# Fitting a helical minibinder to methylmalonyl-CoA epimerase

This site on methylmalonyl-CoA epimerase (MCEE) posed a problem of mixed chemistry. Hydrophobic side chains lay among acidic and basic ones, next to glycine-rich stretches that offered little except backbone. A binder had to cover the greasy patches without cutting polar groups off from water or a bonding partner.

Target sequence: MGEETRLRHVAVAVKSIDTALPLWEALGLRLRHTEGVPSEGVRTAHLAAGGAEVELLEPLADDSPVGRFLAKQGPGLHHVALEVPDLSAALDRCSAAGLEPLGGGARDGTEGTRVAFFHPRDTGGVLLELVEPAPKPV

Starting design, an 87-residue minibinder: GESEEVKELLAAIYRIMAKAAFIDDADFKGLASALKDRVQALSEEEFEELMRKVRELIGDFRPEFPPENNGELEEFLERLEEAYESR

This is the structural model for those sequences.
Amino acid sequence: MGEETRLRHVAVAVKSIDTALPLWEALGLRLRHTEGVPSEGVRTAHLAAGGAEVELLEPLADDSPVGRFLAKQGPGLHHVALEVPDLSAALDRCSAAGLEPLGGGARDGTEGTRVAFFHPRDTGGVLLELVEPAPKPV
Amino acid sequence: GESEEVKELLAAIYRIMAKAAFIDDADFKGLASALKDRVQALSEEEFEELMRKVRELIGDFRPEFPPENNGELEEFLERLEEAYESR
């Protein structure tokens, strides 16, 4: 059998990383780093959680996508990312079940990844990201 | 093949469009501003490649937004053109 689908990260929209972080750290999640992502209008904190991460998303502006999410829905779960070994095969299985990704299918992601998103209307309320990692050198 | 910088720009645009479709809110002014310097650094051939691919991407995403957002999708294209023309 090939590799399985696995959890890559869960992303939680927060008003402030500084305010949210103490609970996660008290539960034993280690902060790996924070970074700004100007194209998404967000500052992120990456917390190790076993083989996956919790990402805290703080908006850099109220009119950013995460800022507007907070205004409409309040802080909370923003999206889940799964890693899949073969995105095309995963999307074929989804299509056979009548489920189609946003924007017409898989796209190139950053650094050689392939990505697709599913709208919350199809996932029970959560924006779902699928990531196929870049091929690794042997 | 394809320009690596065009691929990276498209990946950023795609991620933001997916997240905007999530909340039914197609305001891309911030994205165009955030990408301005990278867009201005493209060659004319790279910019033409980017715009062709962004138009395709917008076409694929149009059904994901309410019809009242069609203007904002077209405005994004205009803002990228304006950014490049002002280089």

All structures and binding effects described here were predicted by computation, and none was measured in a laboratory. Each trial was made from the running best and compared with it. Substitutions always refer to the binder.

## Helix 3 and the N-terminal end

Trial 1 made p.Phe61Leu in helix 3, and the model found the variant about as likely to bind as the starting design, which stayed in place. Phe61 had rested on the target's Leu102 and Gly103, while leucine reached only Leu102. Some contacts also shifted along binder helix 1. A smaller hydrocarbon seemed adequate against this loop.

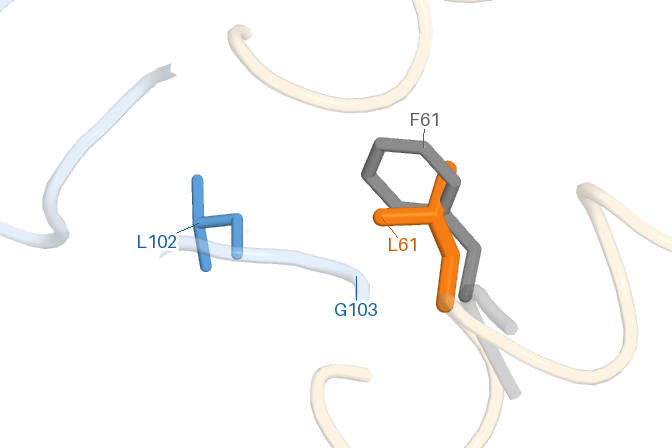
Close-up of p.Phe61Leu with target Leu102 and Gly103, showing the old side chain in gray, the new one in orange and target residues in blue. Each close-up shows one of several predicted models, with close polar atoms joined by dashes; some don't hold up in repeat predictions, and the text doesn't count them.

In trial 2, p.Lys7Arg in helix 1 left predicted binding essentially unchanged and was not kept. Lysine had only grazed the target's Asp108, whereas arginine lay against it and formed a salt bridge. Exposed ion pairs compete with water, which may explain why this one added so little.

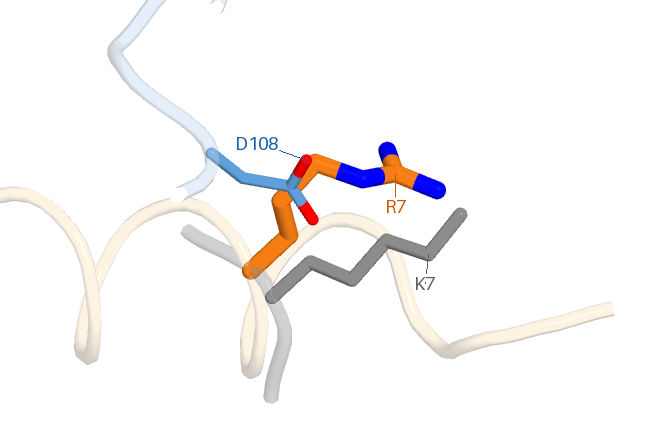
Close-up of p.Lys7Arg with target Asp108.

Trial 3 tested p.Glu2Ala in the N-terminal loop. It came out level by the score, so glutamate stayed. Glu2 had sat near the similarly charged Asp108 of the target, and alanine made no lasting contact. Any repulsion was probably weak at this chain end.

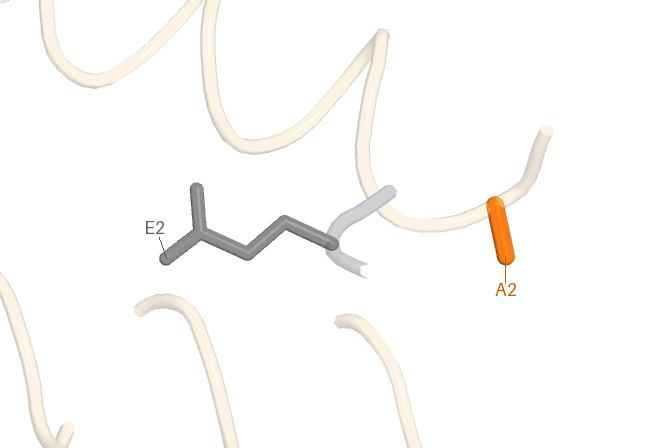
Close-up of p.Glu2Ala, with the old binder laid onto the new pose and no target residue near enough to draw.

## The middle of helix 1 and the Leu102 loop

Trial 4 introduced p.Arg15Asn in helix 1, with no appreciable effect on expected affinity, and the running best stood. Arg15 had formed salt bridges with the target's Glu40 and Glu129 and leaned on Phe117. Asparagine made just a hydrogen bond to Glu40. The salt bridges may have barely repaid the cost of stripping water from the charges.

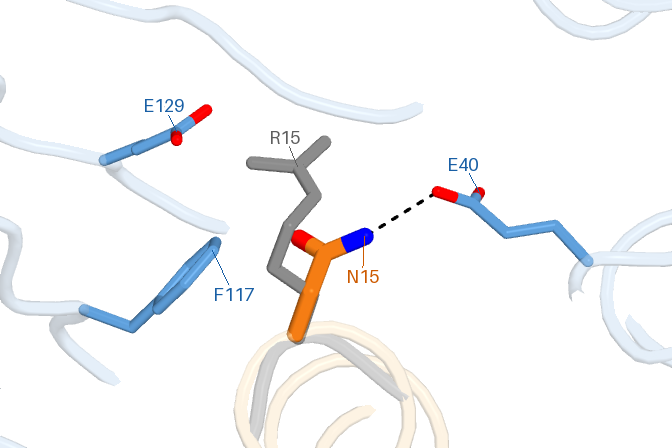
Close-up of p.Arg15Asn with target Glu40, Phe117 and Glu129.

Trial 5, p.Phe61Tyr in helix 3, was predicted to diminish binding sharply and was discarded. The model could not place the variant reliably, leaving no new contacts to inspect. Since leucine had been tolerated, the added hydroxyl was plausibly too polar or too bulky for the spot against the target's Leu102 and Gly103.

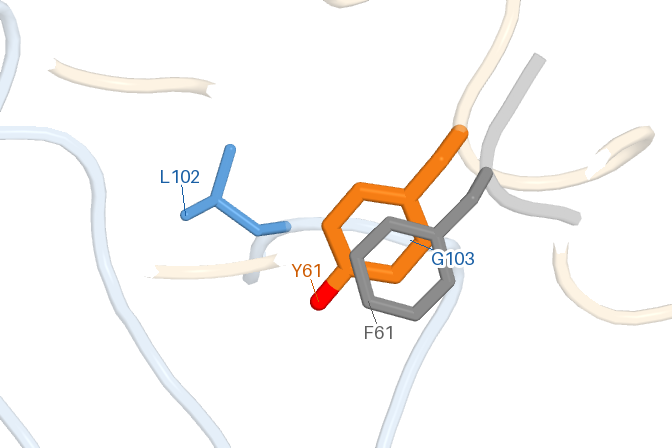
Close-up of p.Phe61Tyr with target Leu102 and Gly103.

With p.Arg15Tyr in helix 1, trial 6 was expected to enhance affinity, and it became the running best. Tyrosine gave up arginine's salt bridges but covered the target's Thr110, Val115 and Phe117, and hydrogen bonded to the Thr110 backbone. A broad ring with a polar tip appeared to suit these strands better than a positive charge or a short amide.

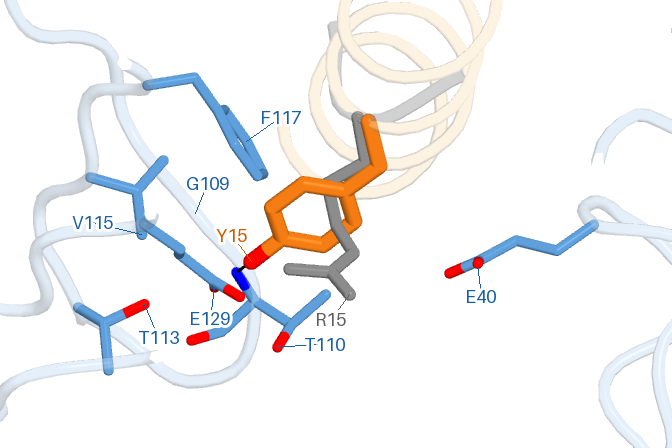
Close-up of p.Arg15Tyr with target residues including Glu40, Thr110, Val115, Phe117 and Glu129.

## The end of helix 1 and the face of helix 2

Trial 7 combined p.Ile23Leu in helix 1 with p.Ala34His and p.Arg38Phe in helix 2. The variant was far less likely to bind, by the model, and was dropped. Ile23 had nestled against the target's Arg68 and Phe69, with a backbone hydrogen bond to Lys72. Ala34 had skimmed Pro38 and Ser39, and Arg38 had made no consistent contact. No dependable pose emerged, and this trial could not single out a cause.

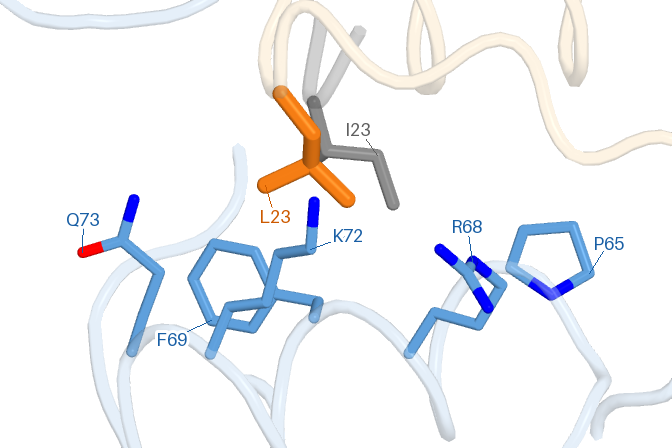
Close-up of p.Ile23Leu with target Pro65, Arg68, Phe69, Lys72 and Gln73.

Trial 8 brought together p.Phe22Ala in helix 1, p.Ala34His in helix 2 and p.Lys53Glu in helix 3. The result was far superior by the score, and all three entered the running best. Phe22 had touched the target's Phe69, His78, Pro120 and Leu127, of which alanine kept Pro120 and Leu127. His34 settled onto Ser39, while position 53 stayed clear of the target.

Elsewhere, the binder's Tyr14 gained a hydrogen bond to the backbone of target Val115, and Tyr15 reached Glu40. Removing a large ring may have let helix 1 seat differently, but no substitution could be credited alone.

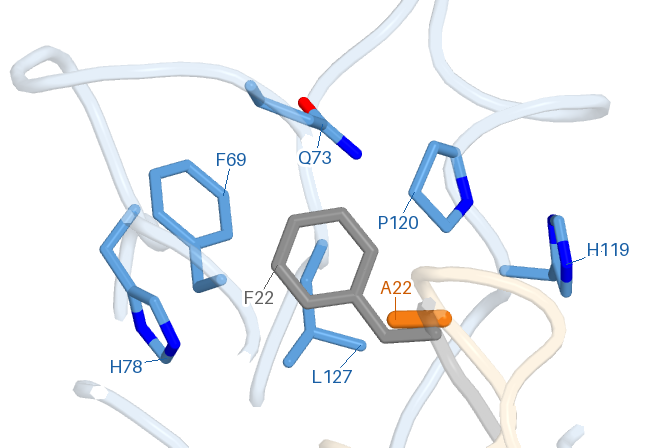
Close-up of p.Phe22Ala with target residues including Phe69, His78, Pro120 and Leu127.

## Around the target's Glu40 and Arg107

In trial 9, p.Ala12Arg in helix 1 made little difference to predicted binding and was not adopted. Alanine had brushed the target's Ser39. Arginine extended over Thr110 and formed a salt bridge with Glu40, but the binder's Glu8 and Asp27 lost hydrogen bonds as Asp24 gained one. Binder Lys19 already paired with Glu40, so another positive charge may have been redundant.

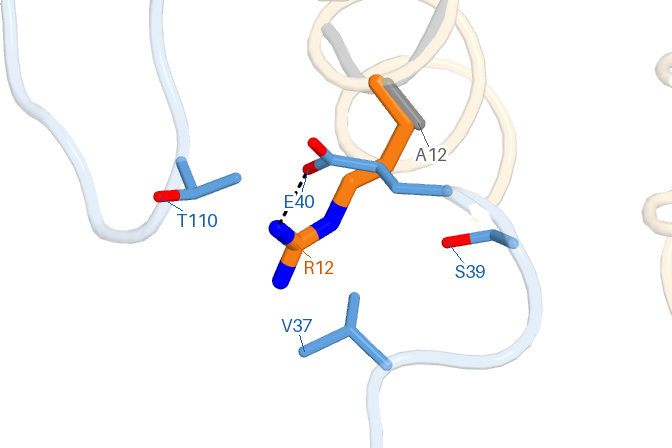
Close-up of p.Ala12Arg with target Val37, Ser39, Glu40 and Thr110.

Trial 10 joined p.Lys19His and p.Ala22Gly in helix 1 to p.Phe61Glu in helix 3. Expected affinity fell steeply, and the set was rejected. The model gave no trustworthy pose, but each substitution carried a chemical risk. Histidine, shorter and mostly neutral, was a poor stand-in for the lysine paired with the target's Glu40. Glycine removed the methyl group facing Pro120 and Leu127 and tends to loosen helices. Glutamate put a charge where a ring had covered Leu102.

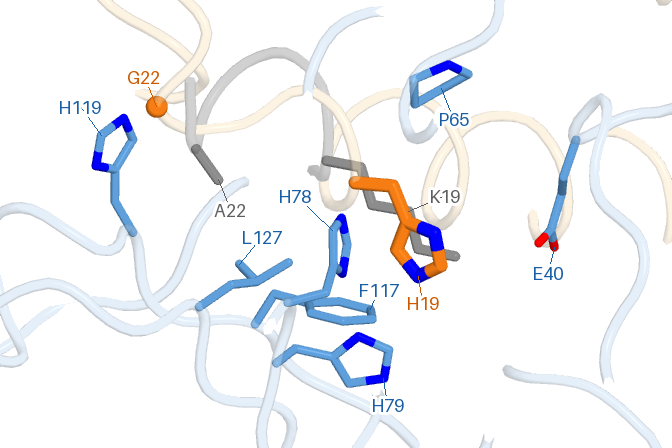
Close-up of p.Lys19His and p.Ala22Gly with target residues including Glu40, Pro65, His78 and Leu127.

Trial 11, p.Asp60Glu in helix 3, was inferior by the score, so aspartate was retained. Both acids lay on the target's Gly103 and formed a salt bridge with Arg107, so the local contacts did not explain the result. The binder's Ala11, Tyr15 and Ile23 each lost a contact, hinting that the longer side chain had nudged the whole binder.

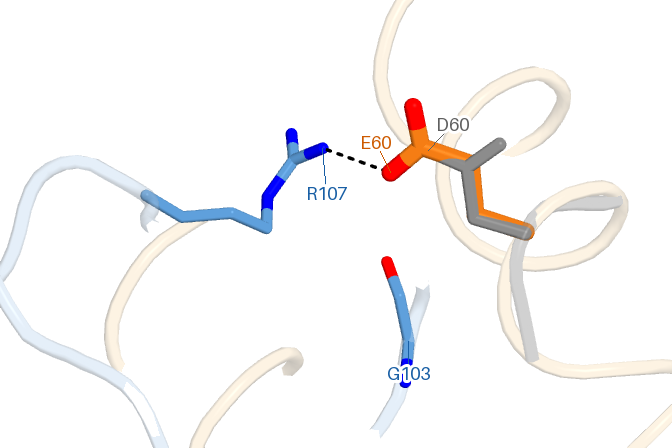
Close-up of p.Asp60Glu with target Gly103 and Arg107.

Trial 12 carried p.Tyr14Phe in helix 1, p.Asp27Ala in the following loop and p.Phe61Gln in helix 3. Together they were predicted to diminish binding greatly, and none was kept. Tyr14 had lain across the target's Arg107, Val115 and Phe117 and bonded to the Val115 backbone, while Asp27 had paired with Arg68. The variant lacked that hydroxyl and that charge, and had a polar amide in place of the ring on Leu102. Its pose was too uncertain to show which mattered.

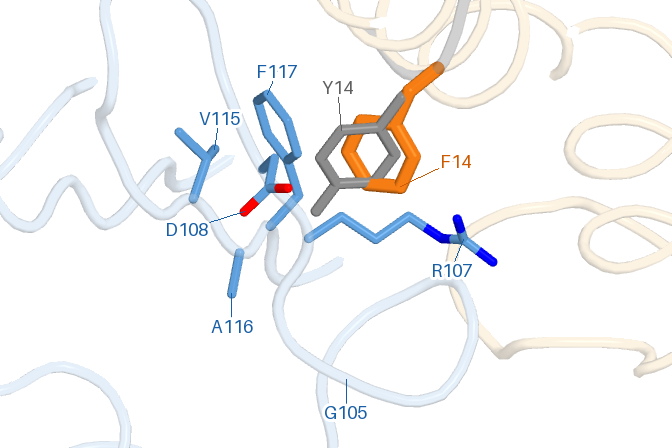
Close-up of p.Tyr14Phe with target residues including Arg107, Val115 and Phe117, the variant laid onto the earlier design's pose.

## Helix 2 beside the target's Asp63 to Pro65

Trial 13 made p.Leu31Met in helix 2. The variant was more likely to bind, by the model, and took over as the running best. Leucine had touched the target's Ser64 and Pro65, and methionine extended this to Asp63, although a few contacts slipped on binder helices 1 and 3. Its flexible, unbranched chain probably followed the target's surface more closely.

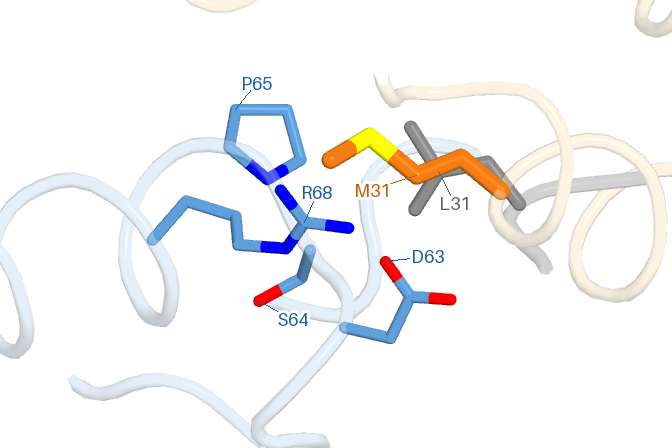
Close-up of p.Leu31Met with target Asp63, Ser64, Pro65 and Arg68.

Trial 14 installed p.Ala12Tyr, p.Gly30Tyr and p.Phe61Tyr, one in each helix. They were expected to reduce affinity severely and were set aside. Ala12 and Gly30 had hardly reached the target. Tyr12 now covered its Ser39 and Glu40, Tyr30 spread over Gly41 and Asp63 to Pro65, and both bonded to target backbone. Tyr61 still met Leu102 and Gly103.

However, binder Lys19 lost its salt bridge to Glu40, perhaps crowded out by the new rings. The p.Phe61Tyr substitution had also fared very poorly alone, so the other tyrosines could not be judged separately.

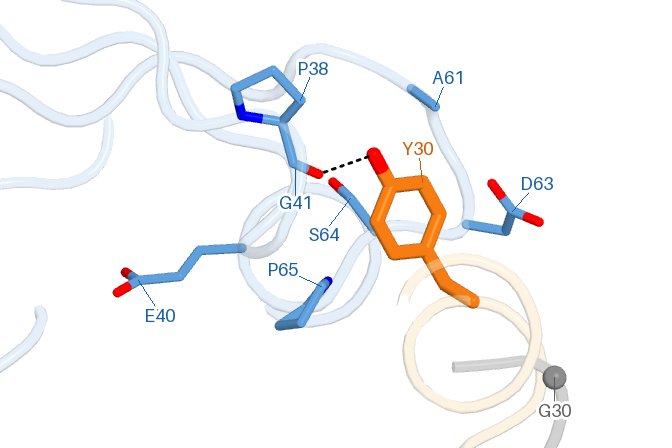
Close-up of p.Gly30Tyr with target residues including Pro38, Gly41, Asp63, Ser64 and Pro65, the old binder laid onto the new pose.

## The edges of the interface and the Phe117 strand

In trial 15, p.Glu64Asp in helix 3 left the design about as likely to bind, by the model, and was not carried forward. The shorter acid stayed on the target's Leu102 but traded a salt bridge with Arg121 for a hydrogen bond to the Gly103 backbone. The two arrangements seemed roughly equivalent.

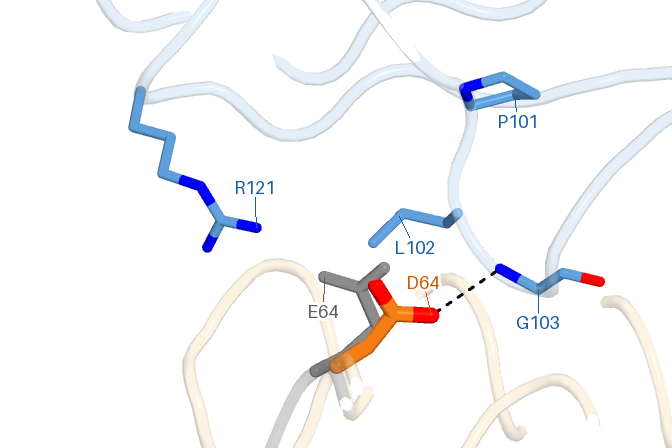
Close-up of p.Glu64Asp with target Pro101, Leu102, Gly103 and Arg121.

Trial 16 tested p.Arg38Phe alone in helix 2. It proved far inferior by the score, and arginine remained. Arg38 had only skirted the target's Ser39, whereas phenylalanine pressed on both Pro38 and Ser39. The binder's His34 lost its hold on Ser39 and the Asp63 backbone, and Asp24 lost a hydrogen bond to His119. The rigid ring may have displaced helix 2, and could also have contributed to the outcome of trial 7.

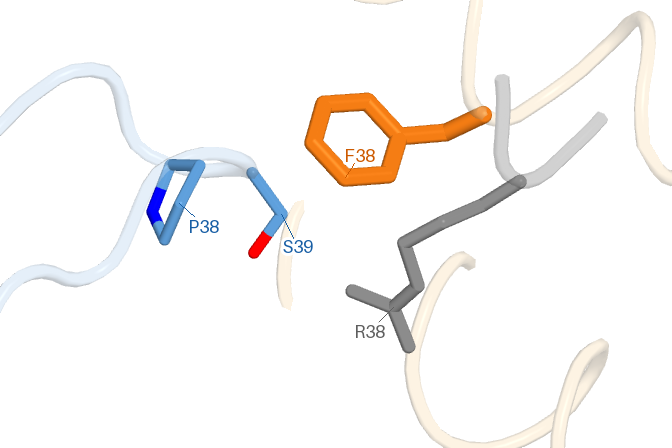
Close-up of p.Arg38Phe with target Pro38 and Ser39.

Trial 17, p.Tyr15Leu in helix 1, was predicted to diminish binding, so tyrosine stayed. Leucine still touched the target's Glu40 and Phe117 but lost both the packing on Thr110 and the hydrogen bond to its backbone. Hydrophobicity alone apparently could not replace tyrosine's reach and hydroxyl.

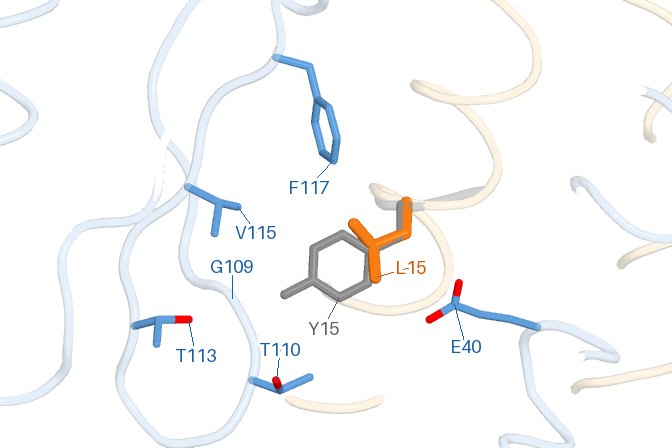
Close-up of p.Tyr15Leu with target residues including Glu40, Thr110, Val115 and Phe117.

## What the target wanted from a binder

The overall best was the design from trial 13, carrying p.Arg15Tyr, p.Phe22Ala, p.Leu31Met, p.Ala34His and p.Lys53Glu. It was far superior to the start by the score, with a confidently predicted interface.

Final sequence: GESEEVKELLAAIYYIMAKAAAIDDADFKGMASHLKDRVQALSEEEFEELMREVRELIGDFRPEFPPENNGELEEFLERLEEAYESR

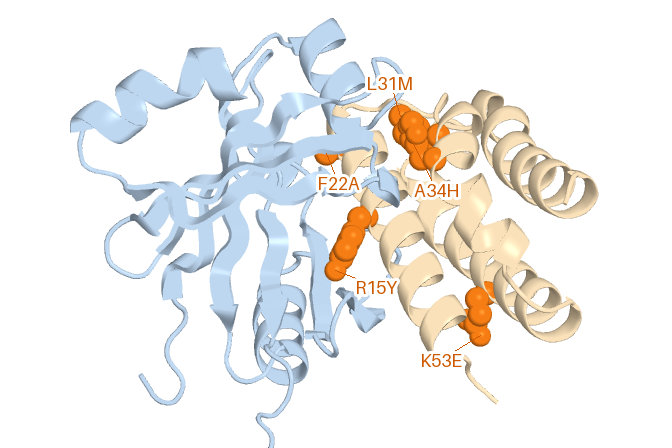
The final complex, with the target in pale blue, the binder in pale orange and side chains that differ from the start as orange spheres.

Helix 1 carried much of the modelled interface. The predictions favored tyrosine at binder position 15, spanning the target's Thr110 and Phe117 and bonding to backbone. Beside it, Tyr14 covered Arg107 and Val115, Lys19 paired with Glu40, and Ile23 lay on Arg68 and Phe69, next to Asp25 and Asp27, which paired with Arg68. These residues persisted, though none was tested alone.

The model also favored flexible methionine at binder position 31 against the target's Asp63 to Pro65, and the shorter acid, aspartate, at 60 against Arg107. Position 61 did best with a nonpolar side chain on Leu102, either phenylalanine or leucine, while either acid served at 64. A small alanine at 22 and histidine at 34 were favored only as part of a set with Glu53.

The predictions argued against tyrosine at binder position 61, and every combination with a polar residue there also fared poorly. They likewise disfavored phenylalanine at 38 and replacing Tyr15 with leucine. Extra salt bridges from positions 7 and 12 brought no expected benefit, so side chains that fitted the surface without disturbing their neighbors appeared to matter more than added charge pairs.